# Mutating a minibinder against an Fe-S metabolism associated protein

The target is an Fe-S metabolism associated domain-containing protein, or possibly one domain of it, and the binder is a helical miniprotein of 67 residues.

Target sequence: MGDRPWPEALDPIVAEFQDCFDSMERYELLFEYASNATNPLPQDKWNDANMIHGCQSRAHVECTLDSSGLFRMRGGADAQIVQGLMEITRIAVDGSSCEQVSSLTPEFAEAMGFNSALTPSRSNGFKNMLDRVVNEASRLMRGNENGQ

Starting binder: LPKISEMNVDQARESFKELKEKGVVTPEITKAFLKVLEQALADEGPEAERKARKLVKEVKAVAAANQ

Here is the predicted structure of the unmutated complex.
């Protein structure tokens, strides 16, 4: 945990969610992030290897390094709440170093008001998704250090 | 008033349609529908999520027209 609770890219987004009048506005804003998702993982690429276990809905995450060695994430889900959470997570991690991604915590989701708004099952699924992203960053970082 | 708080998404859709057709949707009624739809968004699966999102738009449109 560096001197920031979440990546700088999330600052305006956290502020946006904190300005919501109620939980319904928070959900509506989350749905906007889902519908505007950058390069979501299409269903024809959903498979057992990229599936997030413990989710009530179908959720799939693919993590790679780009040509500059920076972390890239694609998320796909059949529930738009999950797709929106994936898009916000993608914004937090895309273009970051694997080291930065490996330090990601759920604090941004708490600051956005989602710990009371999600069911226990969805909260567990979101935690599993974040764990997967962090674990993928650690894996890719080790592979990059030993050569591709 | 019907017990809106106990409705699932399908019941809410039909109930709101009837109230809207009768011209009796009040601010209190729209608030009650938004509350139950919020719970559906939080608790139910992807199909209920999709239905609830559509109905939220309808309820908010009526609320805005009345205010």
């Amino acid at each position: 945990m560096g001197d920031r609770p979440w990546p700088e890219a999330l600052d305006p987004i956290v502020a946006e969610f904190q300005d919501c009048f109620d939980s319904m506005e928070r959900y509506e804003l989350l749905f906007e992030y889902a519908s505007n998702a950058t390069n979501p993982l299409p269903q024809d690429k959903w498979n057992d290897a990229n599936m997030i276990h413990g989710c009530q809905s179908r959720a799939h995450v693919e993590c790679t390094l780009d040509s500059s060695g920076l972390f890239r994430m694609r998320g796909g889900a059949d529930a738009q709440i999950v797709q929106g959470l994936m898009e916000i997570t993608r914004i937090a991690v895309d273009g970051s170093s694997c080291e930065q991604v490996s330090s990601l915590t759920p604090e941004f989701a708490e600051a956005m008001g989602f710990n009371s708004a999600l069911t226990p099952s969805r909260s567990n699924g979101f935690k599993n998704m974040l764990d997967r992203v962090v674990n993928e960053a650690s894996r890719l970082m080790r592979g990059n250090e030993n050569g591709q | 008033l019907p017990k809106i708080s106990e409705m699932n998404v399908d019941q809410a859709r039909e109930s709101f349609k009837e109230l809207k057709e009768k011209g009796v949707v009040t601010p209190e009624i729209t608030k009650a529908f938004l509350k139950v739809l919020e719970q559906a968004l939080a608790d139910e699966g992807p199909e209920a999520e999709r239905k609830a999102r559509k109905l939220v738009k309808e309820v908010k449109a009526v609320a805005a027209a009345n205010q």

The target's site has three parts: a helical face bearing Ser23, Met24, Tyr27, Glu28 and Phe31, a loop running into a helix from Asp78 to Ile81, and the stretch from Ser116 to Arg122. The binder meets it with helices 3 and 4 and the loop between them.

Structures and outcomes here are all computed, with binding judged from predicted interfaces rather than measured. Each mutant is made from, and compared with, the template, meaning the best design so far. Mutations are always in the binder.

## Leu37Glu

Leu37, on helix 3, only grazes target Met24. With glutamate there, computed binding goes down, and no reliable pose emerges. A charge may be poorly tolerated so near the methionine, or the leucine may support the binder's own fold.

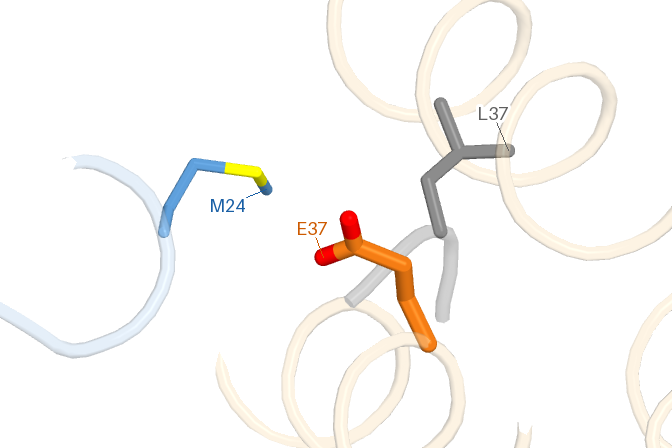
Leu37Glu beside target Met24, with the old side chain gray, the new one orange and target residues blue. Dashes in these pictures mark polar contacts in a single prediction; the text follows the consensus of the predictions, so the two can differ.

## Leu41His

Leu41, also on helix 3, rests against target Met24, Tyr27 and Phe31. The histidine mutant is predicted to bind more weakly and cannot be placed with confidence. A polar ring is probably a poor substitute for leucine on this hydrophobic patch.

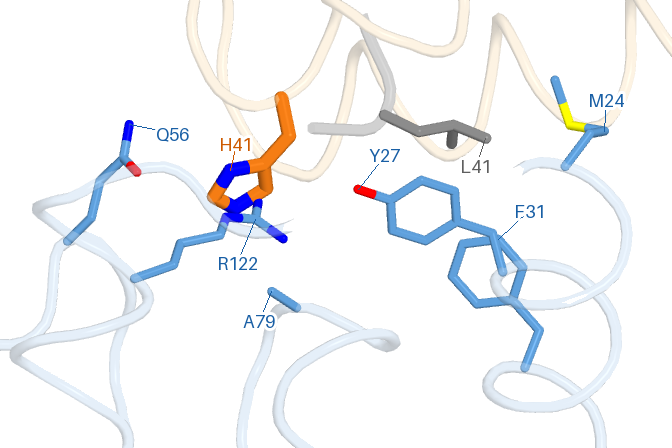
Leu41His overlaid on the template's pose, with target Met24, Tyr27, Phe31 and Arg122.

## Glu49Gln

Glu49, on helix 4, lies against target Phe31, Ala79 and Gln80 and hydrogen-bonds to the backbone of target Gln80 and Ile81. The mutation is computed to be unfavorable, and the pose becomes uncertain. A carboxylate accepts backbone hydrogen bonds more strongly than an amide, which may matter in this template.

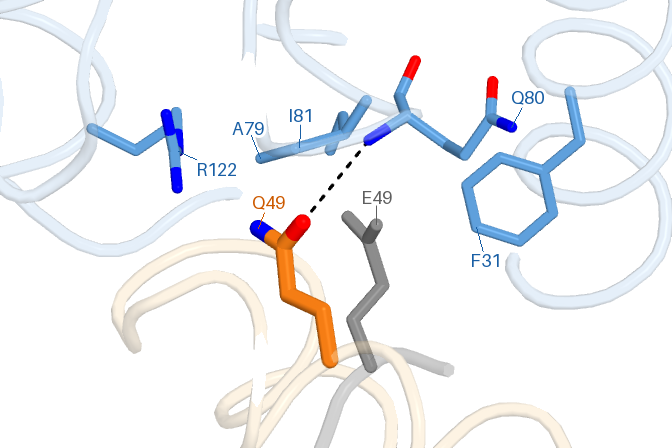
Glu49Gln among target Phe31, Ala79, Gln80, Ile81 and Arg122.

## Glu38Gln/Lys60His

Glu38 hydrogen-bonds to target Ser23 and leans on both it and Tyr27, while Lys60 forms a salt bridge with target Glu28. Computed binding falls for the pair, with no dependable pose. Shorter, mostly neutral histidine would struggle to keep the salt bridge, but either mutation could be responsible.

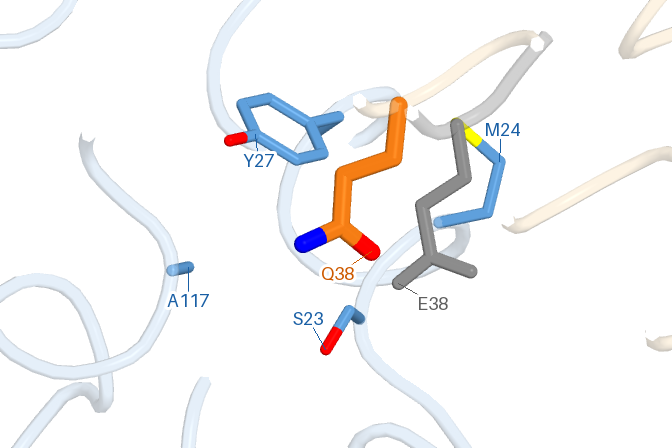
Glu38Gln with target Ser23, Met24, Tyr27 and Ala117.

## Arg53Lys

Arg53, on helix 4, lies against target Phe31. Lysine is predicted to weaken binding, and the binder's placement is unresolved. It keeps the charge but lacks the flat guanidinium group, so it may sit less well on an aromatic ring.

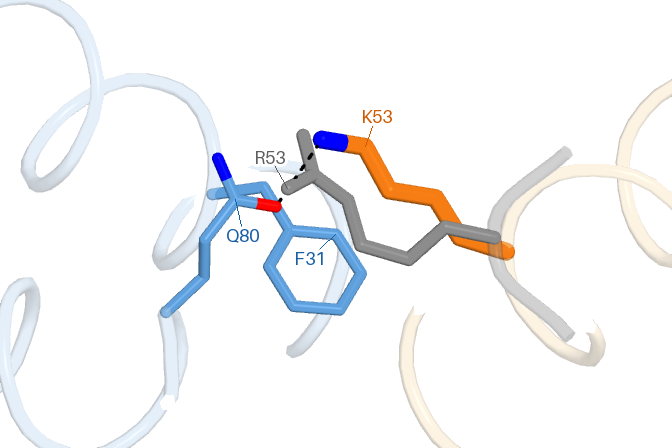
Arg53Lys near target Phe31 and Gln80.

## Pro46Asn

Pro46, at the start of helix 4, nestles against target Asp78 and Ala79. This mutation is computed to be unfavorable and yields no trustworthy pose. Proline probably offers both a compact contact surface and a rigid start to the helix.

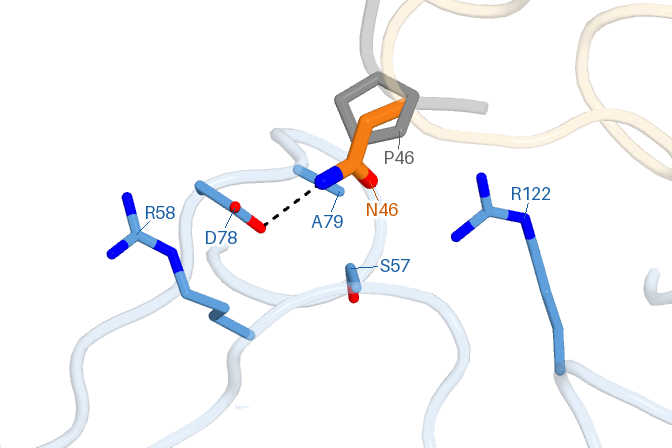
Pro46Asn with target Ser57, Asp78, Ala79 and Arg122.

## Arg53Met

Methionine now replaces the arginine that touches target Phe31. Computed binding goes up sharply, and this mutant becomes the template.

Met53 contacts target Tyr27 and Glu28 as well as Phe31. An uncharged, flexible chain seems to settle along this helical face better than either positive residue. The gain comes even though binder Glu38 loses its hydrogen bond to target Ser23 and binder Asp43 leaves target Thr119.

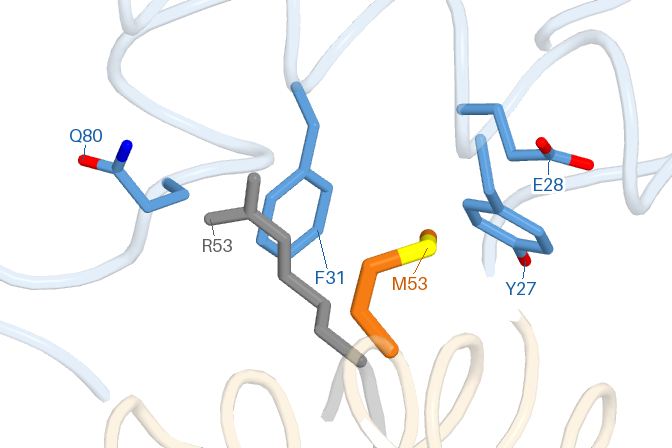
Arg53Met against target Tyr27, Glu28 and Phe31.

## Glu44Leu/Met53Ile

Glu44, in the loop, makes a backbone hydrogen bond with target Arg122, and Met53 spans target Tyr27, Glu28 and Phe31. The double mutant is predicted to bind far more weakly, with no convincing pose. Isoleucine may lack methionine's reach, though the loop mutation could also contribute.

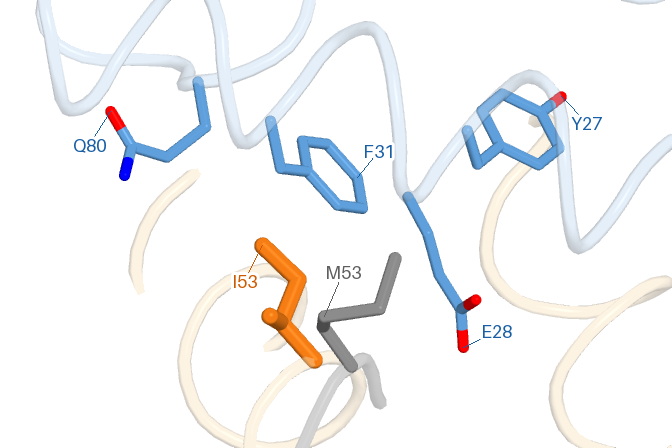
Met53Ile with target Tyr27, Glu28, Phe31 and Gln80.

## Leu34Phe

Leu34, on helix 3, makes only glancing contact with target Met24. Phenylalanine is computed to be strongly unfavorable, and the model finds no settled pose. So faint a contact does not explain the loss, although the ring might crowd the binder's own helices.

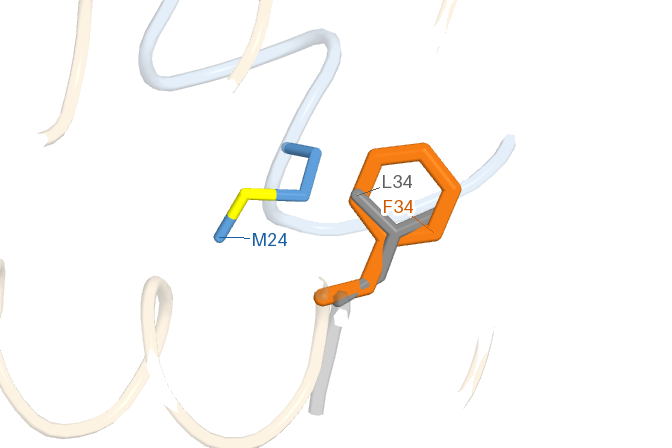
Leu34Phe near target Met24.

## Glu44Gly/Lys54Ala

Glu44 holds target Arg122 through a backbone hydrogen bond, whereas Lys54, on helix 4, has no lasting target contact. Together the mutations raise computed binding, and both enter the template.

Gly44 keeps the hydrogen bond and Ala54 stays clear of the target, so these contacts offer no explanation. Glycine may ease the turn, or alanine may steady the helix; the two effects cannot be separated.

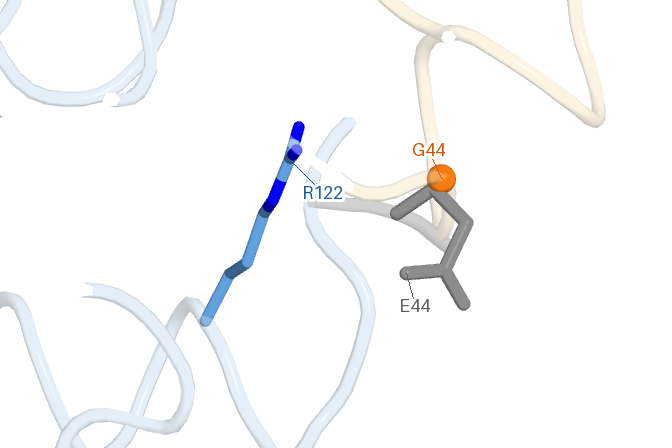
Glu44Gly beside target Arg122.

## Met53Leu

Met53 lies across target Tyr27, Glu28 and Phe31. With leucine, computed binding drops steeply.

Leu53 reaches only target Phe31, and binder Leu41 loses a backbone hydrogen bond that it makes to target Arg122 in the current template. Binder Glu38 regains its bond to target Ser23 and binder Glu49 touches target Phe31, without making up the loss. Hydrophobicity alone appears insufficient: methionine's long, unbranched shape probably matters too.

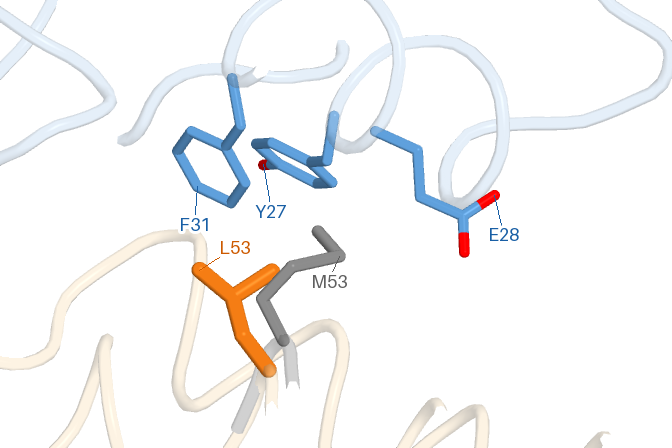
Met53Leu with target Tyr27, Glu28 and Phe31.

## Leu37Tyr/Glu38Arg

Leu37 brushes target Met24, and Glu38 now rests on target Met24 and Tyr27. The combination is computed to be highly unfavorable and leaves the pose in doubt. Added bulk or the reversed charge could each be the cause.

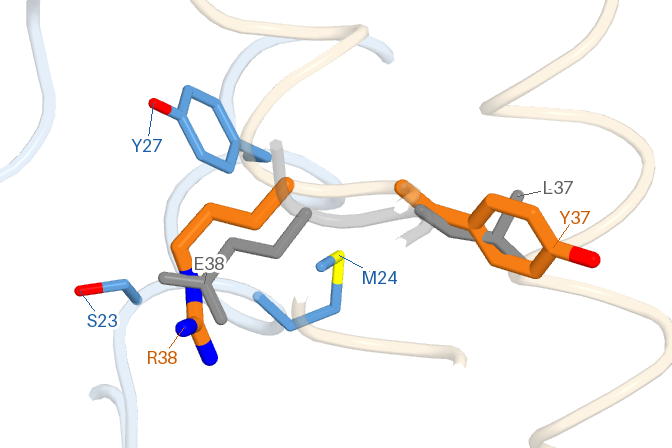
Leu37Tyr/Glu38Arg near target Ser23, Met24 and Tyr27.

## Glu49Gln

In the current template, Glu49 touches target Ala79 and Ile81, hydrogen-bonds to the backbone of target Gln80 and Ile81, and forms a salt bridge with target Arg122. This time glutamine leaves computed binding about the same, and the template is retained.

Gln49 keeps the backbone bonds and the contact with target Ile81. The salt bridge and the contact with target Ala79 go, as does binder Leu41's bond to target Arg122. Perhaps the interface with Met53 can absorb a change that the starting one could not.

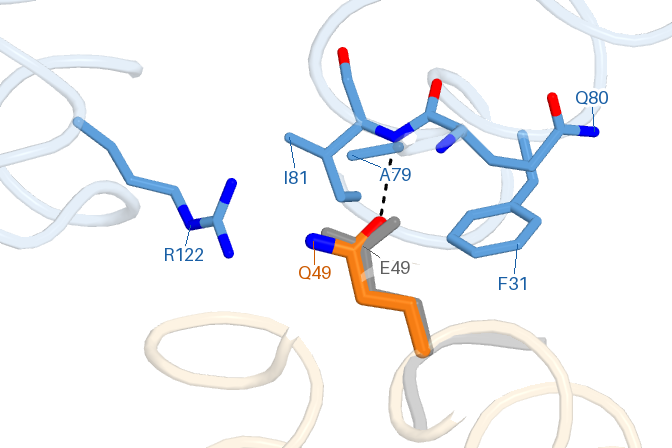
Glu49Gln with target Phe31, Ala79, Gln80, Ile81 and Arg122.

## Arg50Lys

Arg50, on helix 4, skims target Phe31, Asp78 and Gln80. Predicted binding is essentially unchanged by lysine, so arginine stays. Lys50 settles against target Gln80, and either positive side chain seems adequate at this peripheral position.

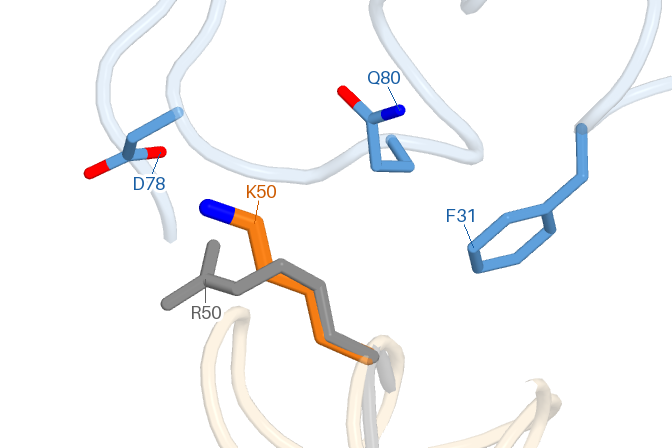
Arg50Lys near target Phe31, Asp78 and Gln80.

## Pro46Arg

Pro46 sits against target Asp78 and Ala79. The arginine mutant is predicted to bind much more weakly.

Arg46 touches target Asp78 and hydrogen-bonds to its backbone, but loses Ala79. Binder Glu38 also gains a bond and contact with target Ser23, and binder Glu49 meets target Phe31. As with asparagine, a polar side chain apparently cannot replace proline's fit and rigidity.

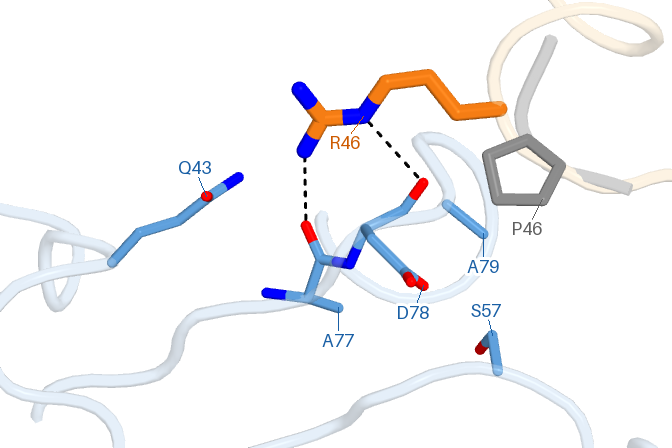
Pro46Arg with target Ser57, Ala77, Asp78 and Ala79.

## Leu41Ile/Val56Phe

Leu41 covers target Met24, Tyr27 and Phe31 and bonds through its backbone to target Arg122; Val56, on helix 4, touches target Met24. Computed binding goes down by a wide margin.

Ile41 keeps leucine's contacts and adds target Ile81, while Phe56 adds target Glu28. Binder Lys60 stops packing against that glutamate, and binder Glu38 and Glu49 gain contacts with target Ser23, Phe31 and Gln80. Extra contacts need not mean a better fit. The new ring may displace Lys60, but neither mutation is tested alone.

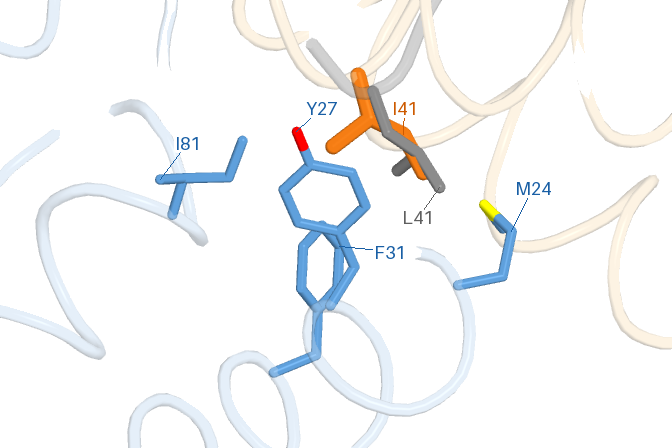
Leu41Ile with target Met24, Tyr27, Phe31 and Ile81.

## Glu38Pro

Glu38 lies on target Met24 and Tyr27 from within helix 3. Proline is computed to be very unfavorable, and no reliable pose remains. Lacking a backbone NH, it probably distorts the helix that carries binder Leu41.

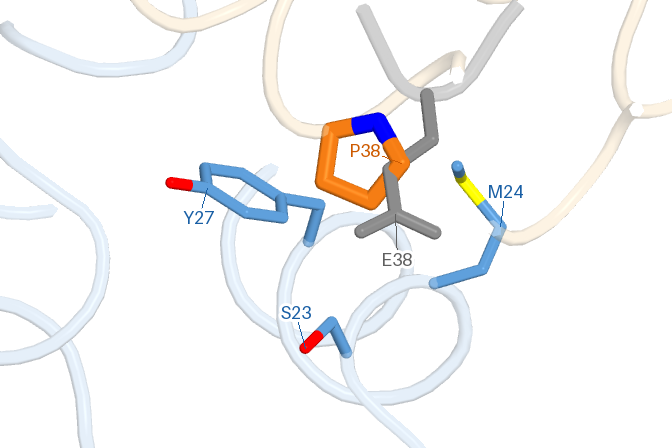
Glu38Pro near target Ser23, Met24 and Tyr27.

## Ala42Tyr

Ala42, near the end of helix 3, engages the target only through a backbone hydrogen bond to Arg122. The tyrosine mutant is predicted to bind more tightly and becomes the template.

Tyr42 preserves that bond and lays its side chain against target Ala117, Leu118 and Thr119. The gain likely comes from covering surface that alanine cannot reach.

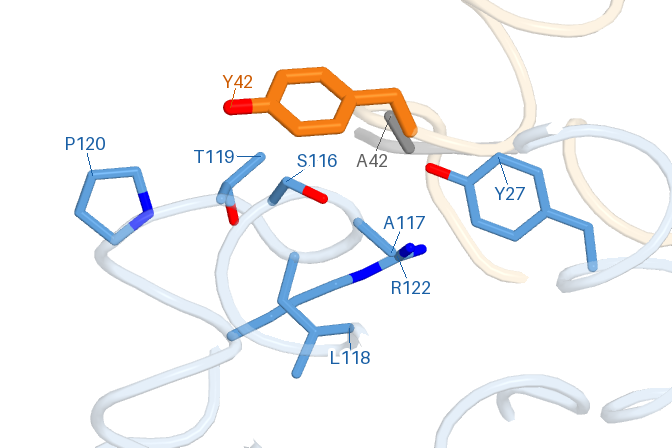
Ala42Tyr with target Tyr27 and the stretch from Ser116 to Arg122.

## Leu41Trp

Leu41 contacts target Met24, Tyr27 and Phe31, with its backbone bonded to target Arg122. Tryptophan brings a large fall in computed binding, and the binder cannot be confidently positioned. The indole is probably too big for a space that suits leucine.

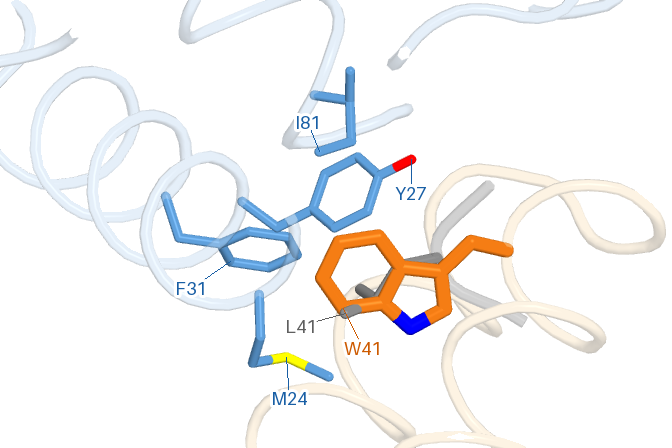
Leu41Trp overlaid on the template's pose, with target Met24, Tyr27, Phe31 and Ile81.

## The final design

The best design carries Ala42Tyr/Glu44Gly/Arg53Met/Lys54Ala. It has a confidently modelled interface and is predicted to bind far more tightly than the starting binder.

Final binder: LPKISEMNVDQARESFKELKEKGVVTPEITKAFLKVLEQALYDGGPEAERKAMALVKEVKAVAAANQ

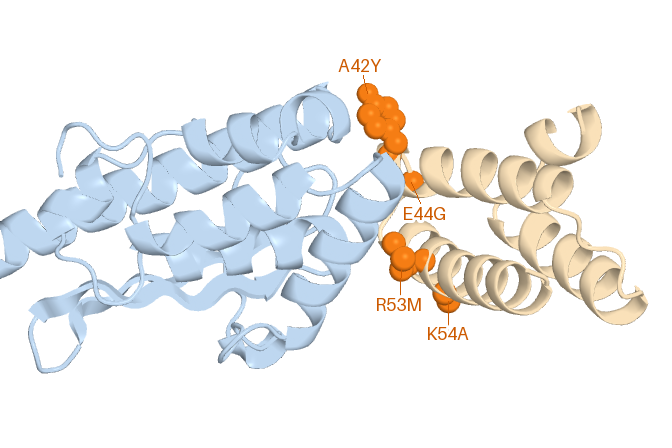
The final complex, with the target pale blue, the binder pale orange and side chains that differ from the start as orange spheres.

## What this target wants from a binder

The predictions favor a closely fitted hydrophobic center on target Met24, Tyr27 and Phe31, supplied by binder Leu41 and Met53. Position 41 prefers leucine to a polar or bulky ring, and position 53 prefers a long, unbranched, uncharged chain. Binder Glu38 and Val56 flank this center, and Lys60 pairs with target Glu28, though the mutants do not isolate the value of the last two.

Across the site, the models favor tyrosine at binder position 42, against target Ala117 to Thr119, and proline at 46, against target Asp78 and Ala79. Binder residues 41, 42 and 44 hold target Arg122 through their backbones, with glycine sufficient at 44. Position 49 hydrogen-bonds to the backbone of target Gln80 and Ile81; glutamate is the safer choice, since glutamine matches it in only one of the two templates tested.

The predictions disfavor proline at 38, polar replacements for Pro46, and phenylalanine at 34 or glutamate at 37, even though the leucines there hardly meet the target. They also give little reason to pursue the hydrogen bond to target Ser23, which appears in several designs predicted to bind more weakly and is absent from the best.